Mutating a nanobody against a DUF4387 domain-containing protein

The target is a DUF4387 domain-containing protein, and the binder is a nanobody, a single antibody domain with three binding loops, CDR1 to CDR3.

Target sequence: MKAKKLGELAKTIRSKNAGVNKITFDIIFRDRATYEAVKLSRAITRASMAALYGIGQERISDFVEYDPGLAIKFTIFRRAPSGSAGDGDIFGAQQYAPLLDVPVMLRTTHP

Starting nanobody: QVQLVESGGGLVQPGRSLRLSCAASGYDISNRYMAWYRQAPGKQRELVASITADGTTQYADSVKGRFTISRDNGKNTVYLQMNSLKPEDTAVYYCNVVGRGYWGQGTQVTVSS

This is the structural model for those sequences.
Amino acid sequence: MKAKKLGELAKTIRSKNAGVNKITFDIIFRDRATYEAVKLSRAITRASMAALYGIGQERISDFVEYDPGLAIKFTIFRRAPSGSAGDGDIFGAQQYAPLLDVPVMLRTTHP
Amino acid sequence: QVQLVESGGGLVQPGRSLRLSCAASGYDISNRYMAWYRQAPGKQRELVASITADGTTQYADSVKGRFTISRDNGKNTVYLQMNSLKPEDTAVYYCNVVGRGYWGQGTQVTVSS
């Protein structure tokens, strides 16, 4: 069994500013089977996203598995500007880029 | 400048153990999403194990129950304890900061009878 990259599995990965000190990330999948498989893998959780961005879990203000949209959404509260020393925030225009390489362990589904 | 340095590889007989280390400099990995990958000759690089800041782990099925990923935040180091090694585990093992593109140079593990 091999891991696939989240960027290969998602239809859309994007980020947007939300208010003054928040950024929202959307991970949108092409079909329900992929969405459910990624949820089952637990590759995308509060804990893993906090670790991916080098922040404490308390800085994840929202985390939602939005079934009707086949999407996982989360919001981080930014305490320091992008690129600040010692904070580990993502740099500049690559806010969503760390998500592309998240390894997802997919289980094989039998007929 | 960021460097990840893997160590602890070697030539061992099947059934033996090795402990790999990944020491970072120029970058604090203590609360990062970290992974070990391996690549055998002629094969694609594959995930072996990963660990989040809170200690949640993932393992490839081929190593589950035999390998353990861990971290020592005080030493800015991630480890891979590899028990019950098999010839199929022969590969170069790489440490990686998930999502940041930082890789080590790799350490060779060879399991041969």

Numbering runs sequentially along each chain and follows no antibody scheme. The site on the target consists mainly of a largely helical stretch from Ser41 to Gln57 and a helix-to-strand segment from Pro98 to Met105.

All structures and binding effects described here, however believable, are computed and have not been measured. Each mutant is compared with the reference, the best design so far. At first this is the starting nanobody, which has no reliable placement on the target.

1. Problem: What happens on mutating the binder's Tyr33 to Val, in CDR1? Solution: The modelled interaction gets weaker. A large aromatic side chain gives way to a small branched one, but neither version settles into a dependable pose, so contacts cannot explain the loss. The starting design remains the reference.

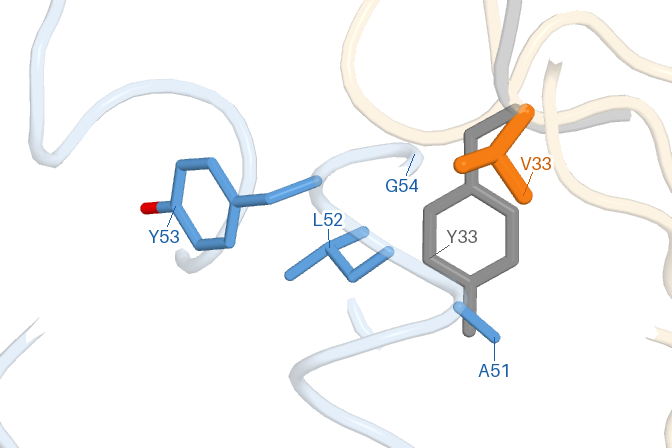
Tyr33 to Val near target Ala51 to Gly54, with the old binder laid onto the new pose, the old side chain gray, the new one orange and target residues blue. Only one of the repeated predictions is pictured each time, with dashes for its possible hydrogen bonds; a bond that most other predictions lack is treated as absent in the text.

2. Problem: How does Tyr33 to Leu fare at the same position? Solution: It is predicted to boost binding, and this mutant becomes the reference. The nanobody now has a defined pose, in which Leu33 forms a backbone-to-backbone hydrogen bond with target Ala51 and rests against target Ala51 and Leu52. Leucine's shape probably suits this nonpolar patch and lets the backbones meet.

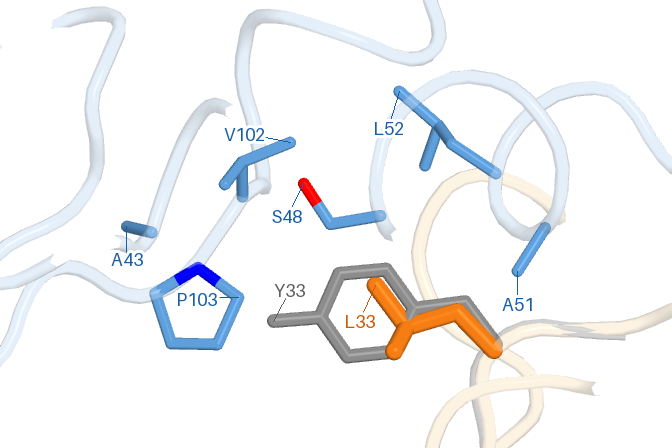
Tyr33 to Leu, with target Ser48, Ala51, Leu52 and Pro103.

3. Problem: What follows from Arg32 to Glu, next door in CDR1? Solution: The modelled interface deteriorates sharply. Arg32 lies against target Gly54, whereas the mutant cannot be placed reliably. Glutamate is shorter and oppositely charged, and may be a poor cover for the backbone that a glycine leaves exposed.

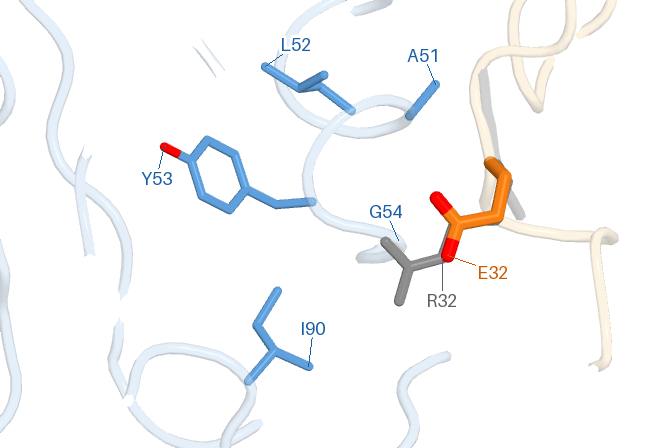
Arg32 to Glu, laid onto the earlier pose, near target Ala51 to Gly54.

4. Problem: What does Tyr59 to Ile do in the binder's CDR2? Solution: The modelled interaction gets stronger, and Ile59 joins Leu33 in the reference. Both tyrosine and the smaller, wholly nonpolar isoleucine only graze target Met105, so the contacts leave this gain unexplained.

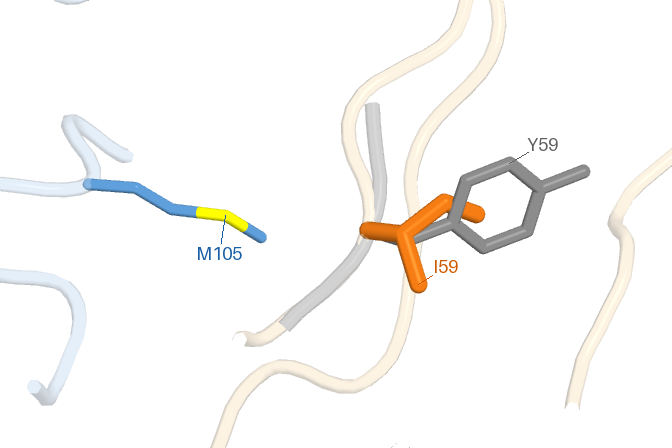
Tyr59 to Ile beside target Met105.

5. Problem: How does the design respond to Asp54 to Phe, also in CDR2? Solution: The mutation is predicted to diminish binding greatly. Binder Asp54 makes a hydrogen bond to target Gln57, and the mutant has no settled pose. A phenyl ring cannot replace that bond, and its bulk may add to the cost.

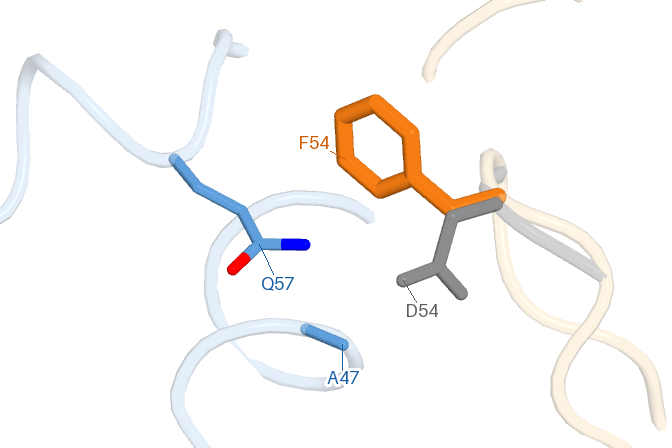
Asp54 to Phe, laid onto the earlier pose, with target Ala47 and Gln57.

6. Problem: What is the effect of Leu33 to Gly in CDR1? Solution: The modelled interaction gets much weaker, and the pose becomes uncertain. Glycine could in principle keep the backbone bond to target Ala51, but it has no side chain to set against target Ala51 and Leu52. This suggests that leucine's packing holds the bond in place.

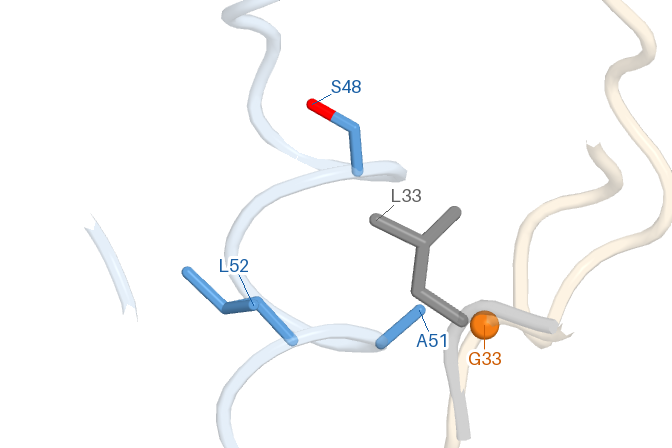
Leu33 to Gly, superposed on the earlier pose, with target Ser48, Ala51 and Leu52.

7. Problem: What comes of Arg32 to Pro in the same loop? Solution: Predicted binding diminishes steeply. Arginine's contact with target Gly54 gives way to an unreliable placement. Proline has little reach and restricts the backbone, which may distort the loop right beside binder Leu33.

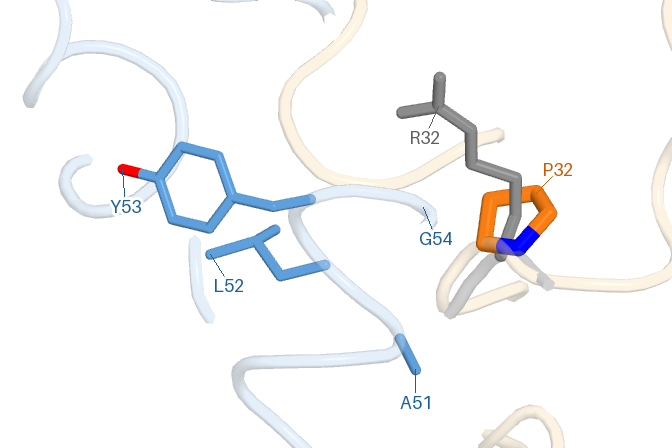
Arg32 to Pro, with target Ala51, Leu52, Tyr53 and Gly54.

8. Problem: How does Asp54 to Thr, in CDR2, compare with the reference? Solution: The modelled interface deteriorates. Threonine merely brushes target Ala47 and Gln57, without aspartate's hydrogen bond to the latter. Binder Gln58 also loses its bond to the backbone of target Ser41, so aspartate may help position the wider loop.

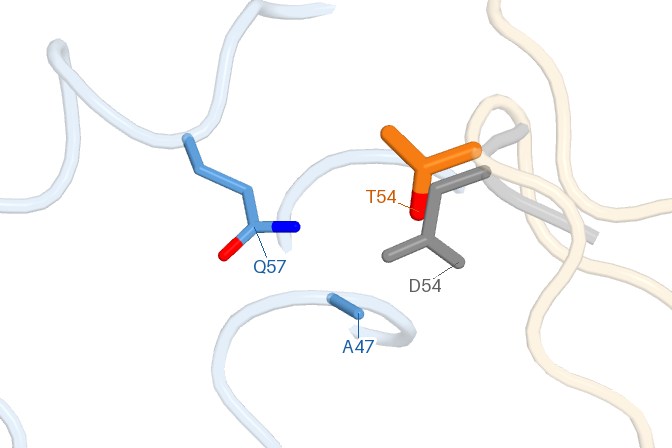
Asp54 to Thr beside target Ala47 and Gln57.

9. Problem: What happens with Leu33 to Ile in CDR1? Solution: The modelled interaction gets far weaker. Leucine's contacts with target Ala51 and Leu52 are replaced by no trustworthy arrangement. Isoleucine is the same size but, like valine, branches next to the backbone, where it may obstruct the hydrogen bond to Ala51.

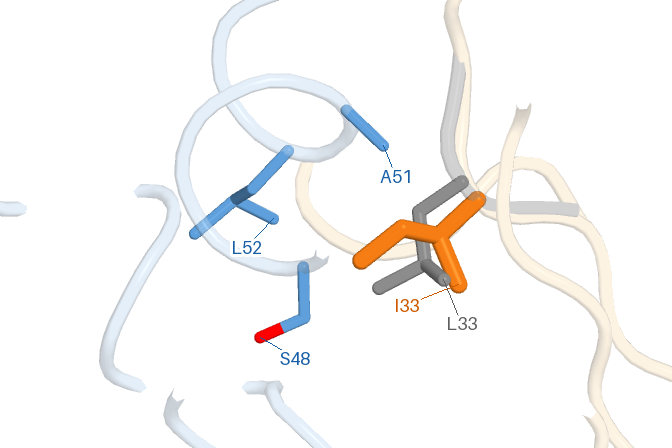
Leu33 to Ile, with target Ser48, Ala51 and Leu52.

10. Problem: What does Arg32 to Tyr do in CDR1? Solution: The modelled interface improves greatly, and Tyr32 enters the reference alongside Leu33 and Ile59. Like arginine, tyrosine lies against target Gly54, while binder Arg100 in CDR3 gains a hydrogen bond to the backbone of target Leu52. A flat ring plausibly fits well over glycine and seats the nanobody so that CDR3 can engage.

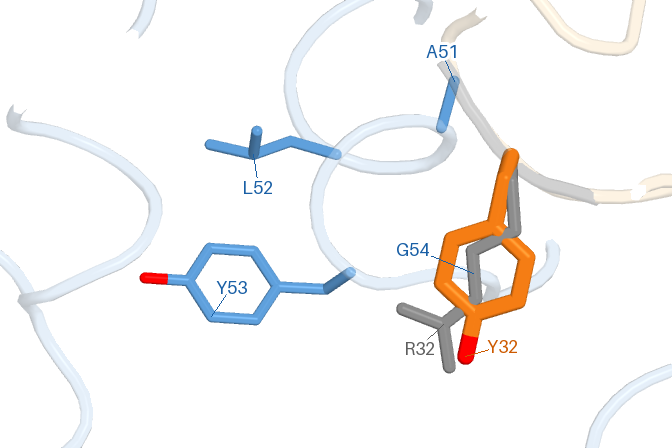
Arg32 to Tyr, with target Ala51, Leu52, Tyr53 and Gly54.

11. Problem: How does Thr56 to Ser, in CDR2, turn out? Solution: Predicted binding is essentially unchanged, and the reference keeps Thr56. Threonine has no consistent contact with the target, and serine only skims target Ala47. The methyl group that distinguishes them seems to matter little at this edge of the interface.

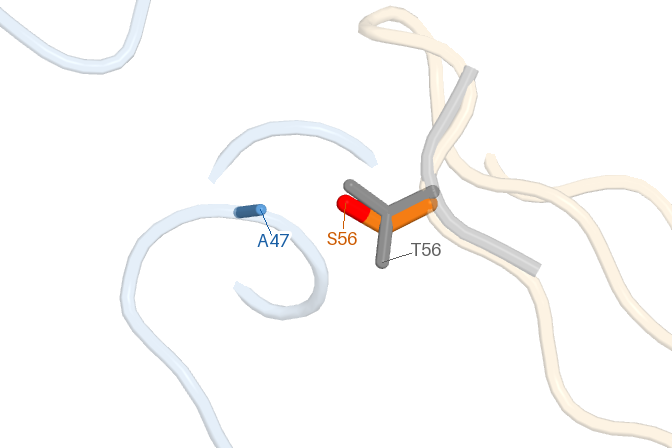
Thr56 to Ser beside target Ala47.

12. Problem: What results from Tyr32 to Trp in CDR1? Solution: The modelled interaction gets weaker. The larger ring keeps the contact with target Gly54 and spreads onto target Leu52 and Tyr53, but binder Arg100 loses its bond to the Leu52 backbone. The broader packing apparently does not repay that loss.

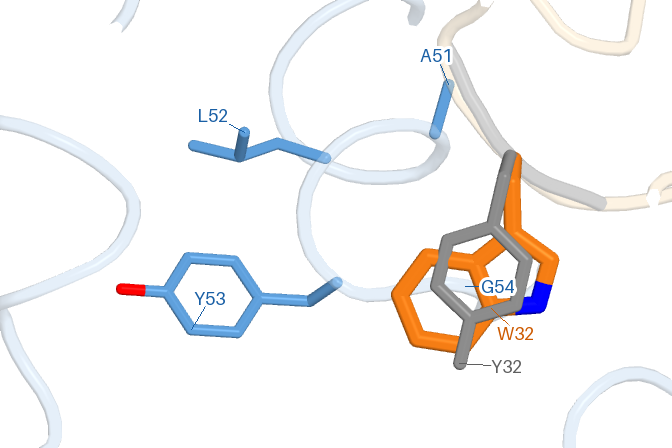
Tyr32 to Trp, with target Ala51, Leu52, Tyr53 and Gly54.

13. Problem: What is the effect of Gly99 to Ile in the binder's CDR3? Solution: It is predicted to diminish binding severely. Glycine sits in light contact with target Leu52, Pro98 and Asp101, whereas the mutant finds no dependable pose. There may be no room here for a bulky side chain.

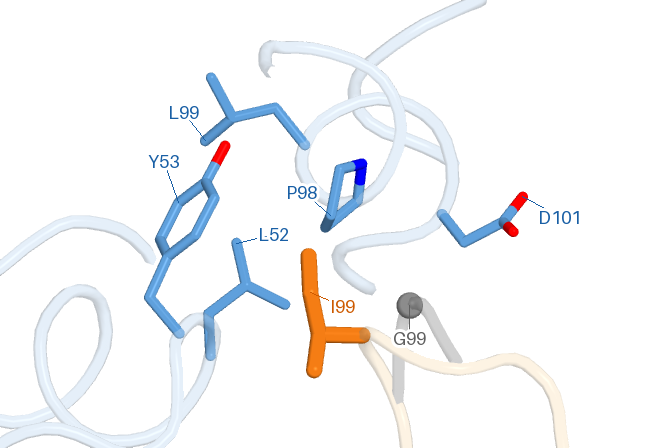
Gly99 to Ile, laid onto the earlier pose, with target Leu52, Pro98 and Asp101.

14. Problem: How does Leu33 to Ile fare now that its CDR1 neighbour is Tyr32? Solution: The modelled interface again deteriorates badly. The pose that holds leucine against target Ala51 and Leu52 becomes uncertain, as before. The preference for leucine's shape thus appears to hold with either neighbour.

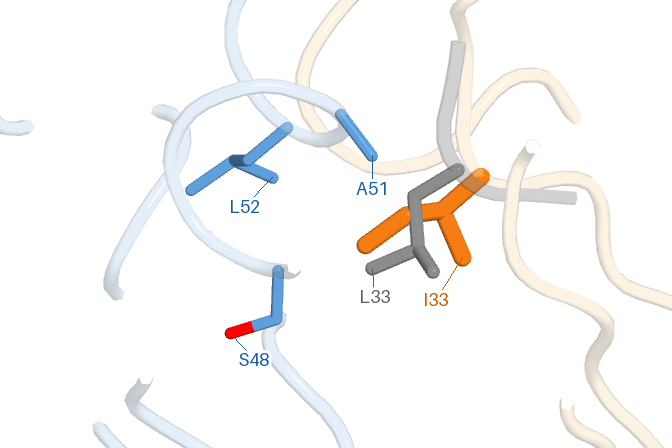
Leu33 to Ile near target Ser48, Ala51 and Leu52.

15. Problem: What follows from Arg100 to Met in CDR3? Solution: The modelled interaction gets much weaker. Arg100 forms a hydrogen bond to the backbone of target Leu52, and the mutant lacks a clear placement. Methionine is long and flexible too, but its side chain has neither charge nor hydrogen-bond donors, which probably accounts for the difference.

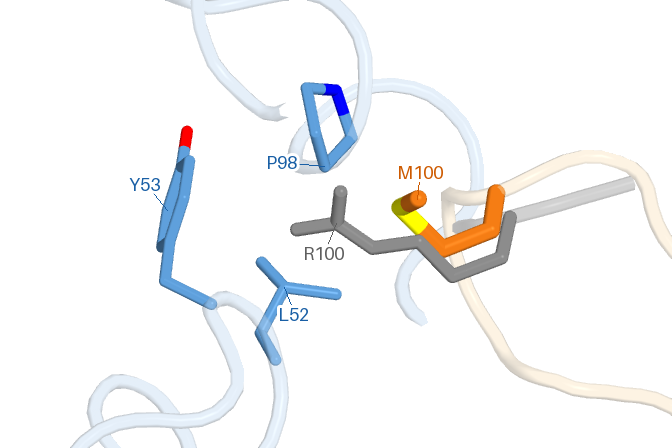
Arg100 to Met, with target Leu52, Tyr53 and Pro98.

16. Problem: How does the design respond to Val98 to Asn in CDR3? Solution: Predicted binding diminishes sharply. Binder Val98 nestles against target Leu52, while the asparagine mutant cannot be positioned with confidence. A polar amide is likely a poor partner for that hydrophobic side chain.

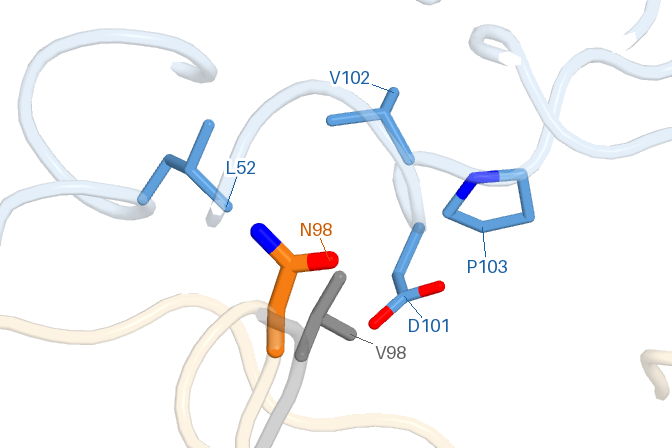
Val98 to Asn, superposed on the earlier pose, with target Leu52 and Asp101 to Pro103.

17. Problem: What does Gly99 to Asn do in the same loop? Solution: The modelled interface deteriorates greatly. Glycine's glancing contacts with target Leu52, Pro98 and Asp101 give way to an undefined pose. Asparagine can adopt some backbone shapes typical of glycine, so its failure hints at a shortage of space.

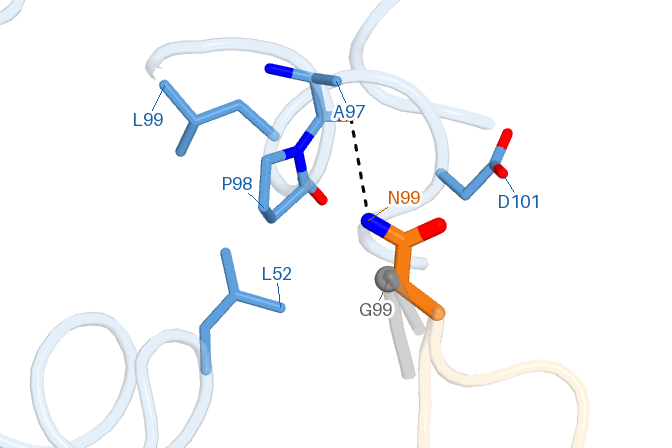
Gly99 to Asn, with target Leu52, Pro98 and Asp101.

18. Problem: What about Gly99 to Arg in CDR3? Solution: The modelled interaction gets far weaker. Arginine could in principle pair with target Asp101, which glycine grazes, but no reliable pose emerges. Nonpolar, polar and charged replacements all fare poorly, pointing to glycine's small size or flexibility as the useful property.

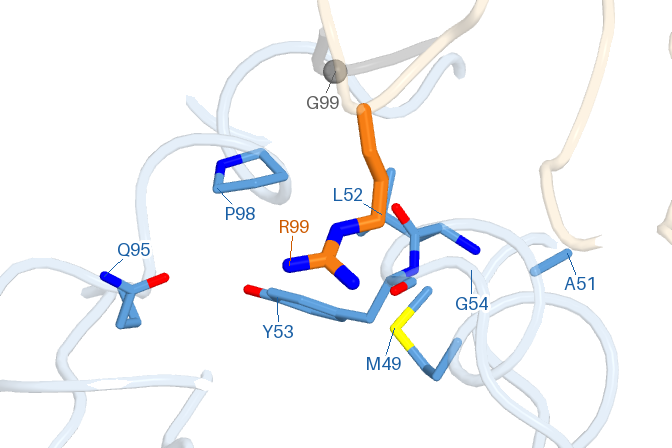
Gly99 to Arg, laid onto the earlier pose, with target Leu52, Tyr53, Gln95 and Pro98.

19. Problem: What happens with Val98 to Leu in CDR3? Solution: The mutation is predicted to diminish binding greatly. Where valine meets target Leu52, leucine leans on target Pro103 instead. Hydrophobicity alone seems insufficient, and valine's compact shape may be what keeps this position against Leu52.

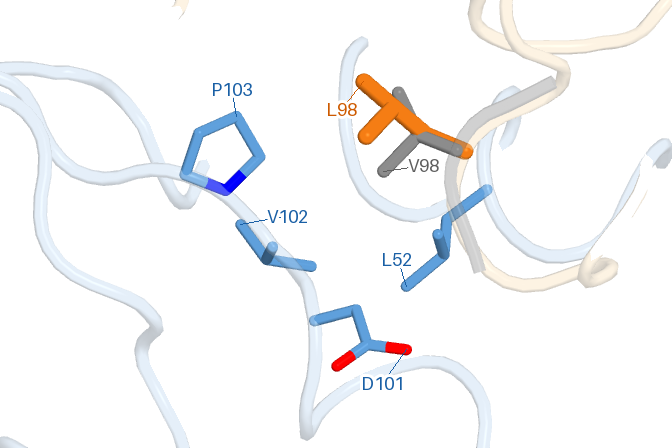
Val98 to Leu, with target Leu52, Asp101, Val102 and Pro103.

The best design overall is mutant 10, which carries Arg32 to Tyr, Tyr33 to Leu and Tyr59 to Ile. Its modelled interaction is far stronger than that of the starting nanobody, although the interface is predicted with only moderate confidence.

Final nanobody: QVQLVESGGGLVQPGRSLRLSCAASGYDISNYLMAWYRQAPGKQRELVASITADGTTQIADSVKGRFTISRDNGKNTVYLQMNSLKPEDTAVYYCNVVGRGYWGQGTQVTVSS

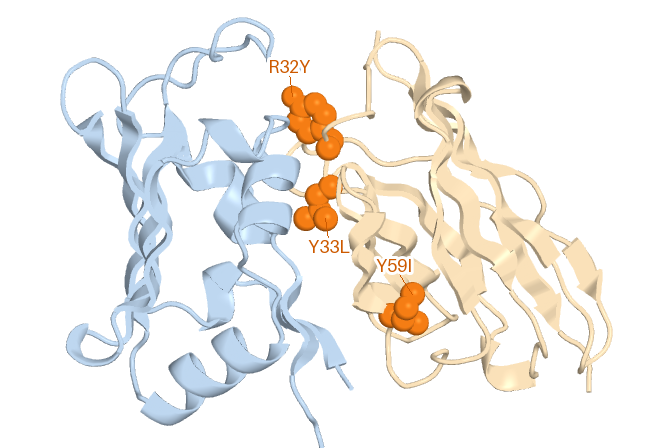
The whole final complex, with the target pale blue, the binder pale orange and the side chains that differ from the start as orange spheres.

The predictions favor a binder that gathers CDR1 and CDR3 around target Ala51, Leu52 and Gly54, combining nonpolar packing with hydrogen bonds to the target backbone. In CDR1, that means tyrosine at 32 over target Gly54 and leucine at 33 against target Ala51 and Leu52. In CDR3, it means a compact valine at 98 against target Leu52, glycine at 99, and arginine at 100 to bond with the Leu52 backbone.

In CDR2, they favor aspartate at 54 as a hydrogen-bond partner for target Gln57 and, for unclear reasons, isoleucine over tyrosine at 59. Binder Asn31, Thr52 and Gln58, with framework Leu47 and Asp61, also touch the target, but no mutant tests them.

The changes that the predictions disfavor in the binder are glutamate, proline or an oversized ring at 32, early branching or a missing side chain at 33, a polar or longer residue at 98, added bulk at 99, and the loss of the hydrogen bonds made by 54 and 100.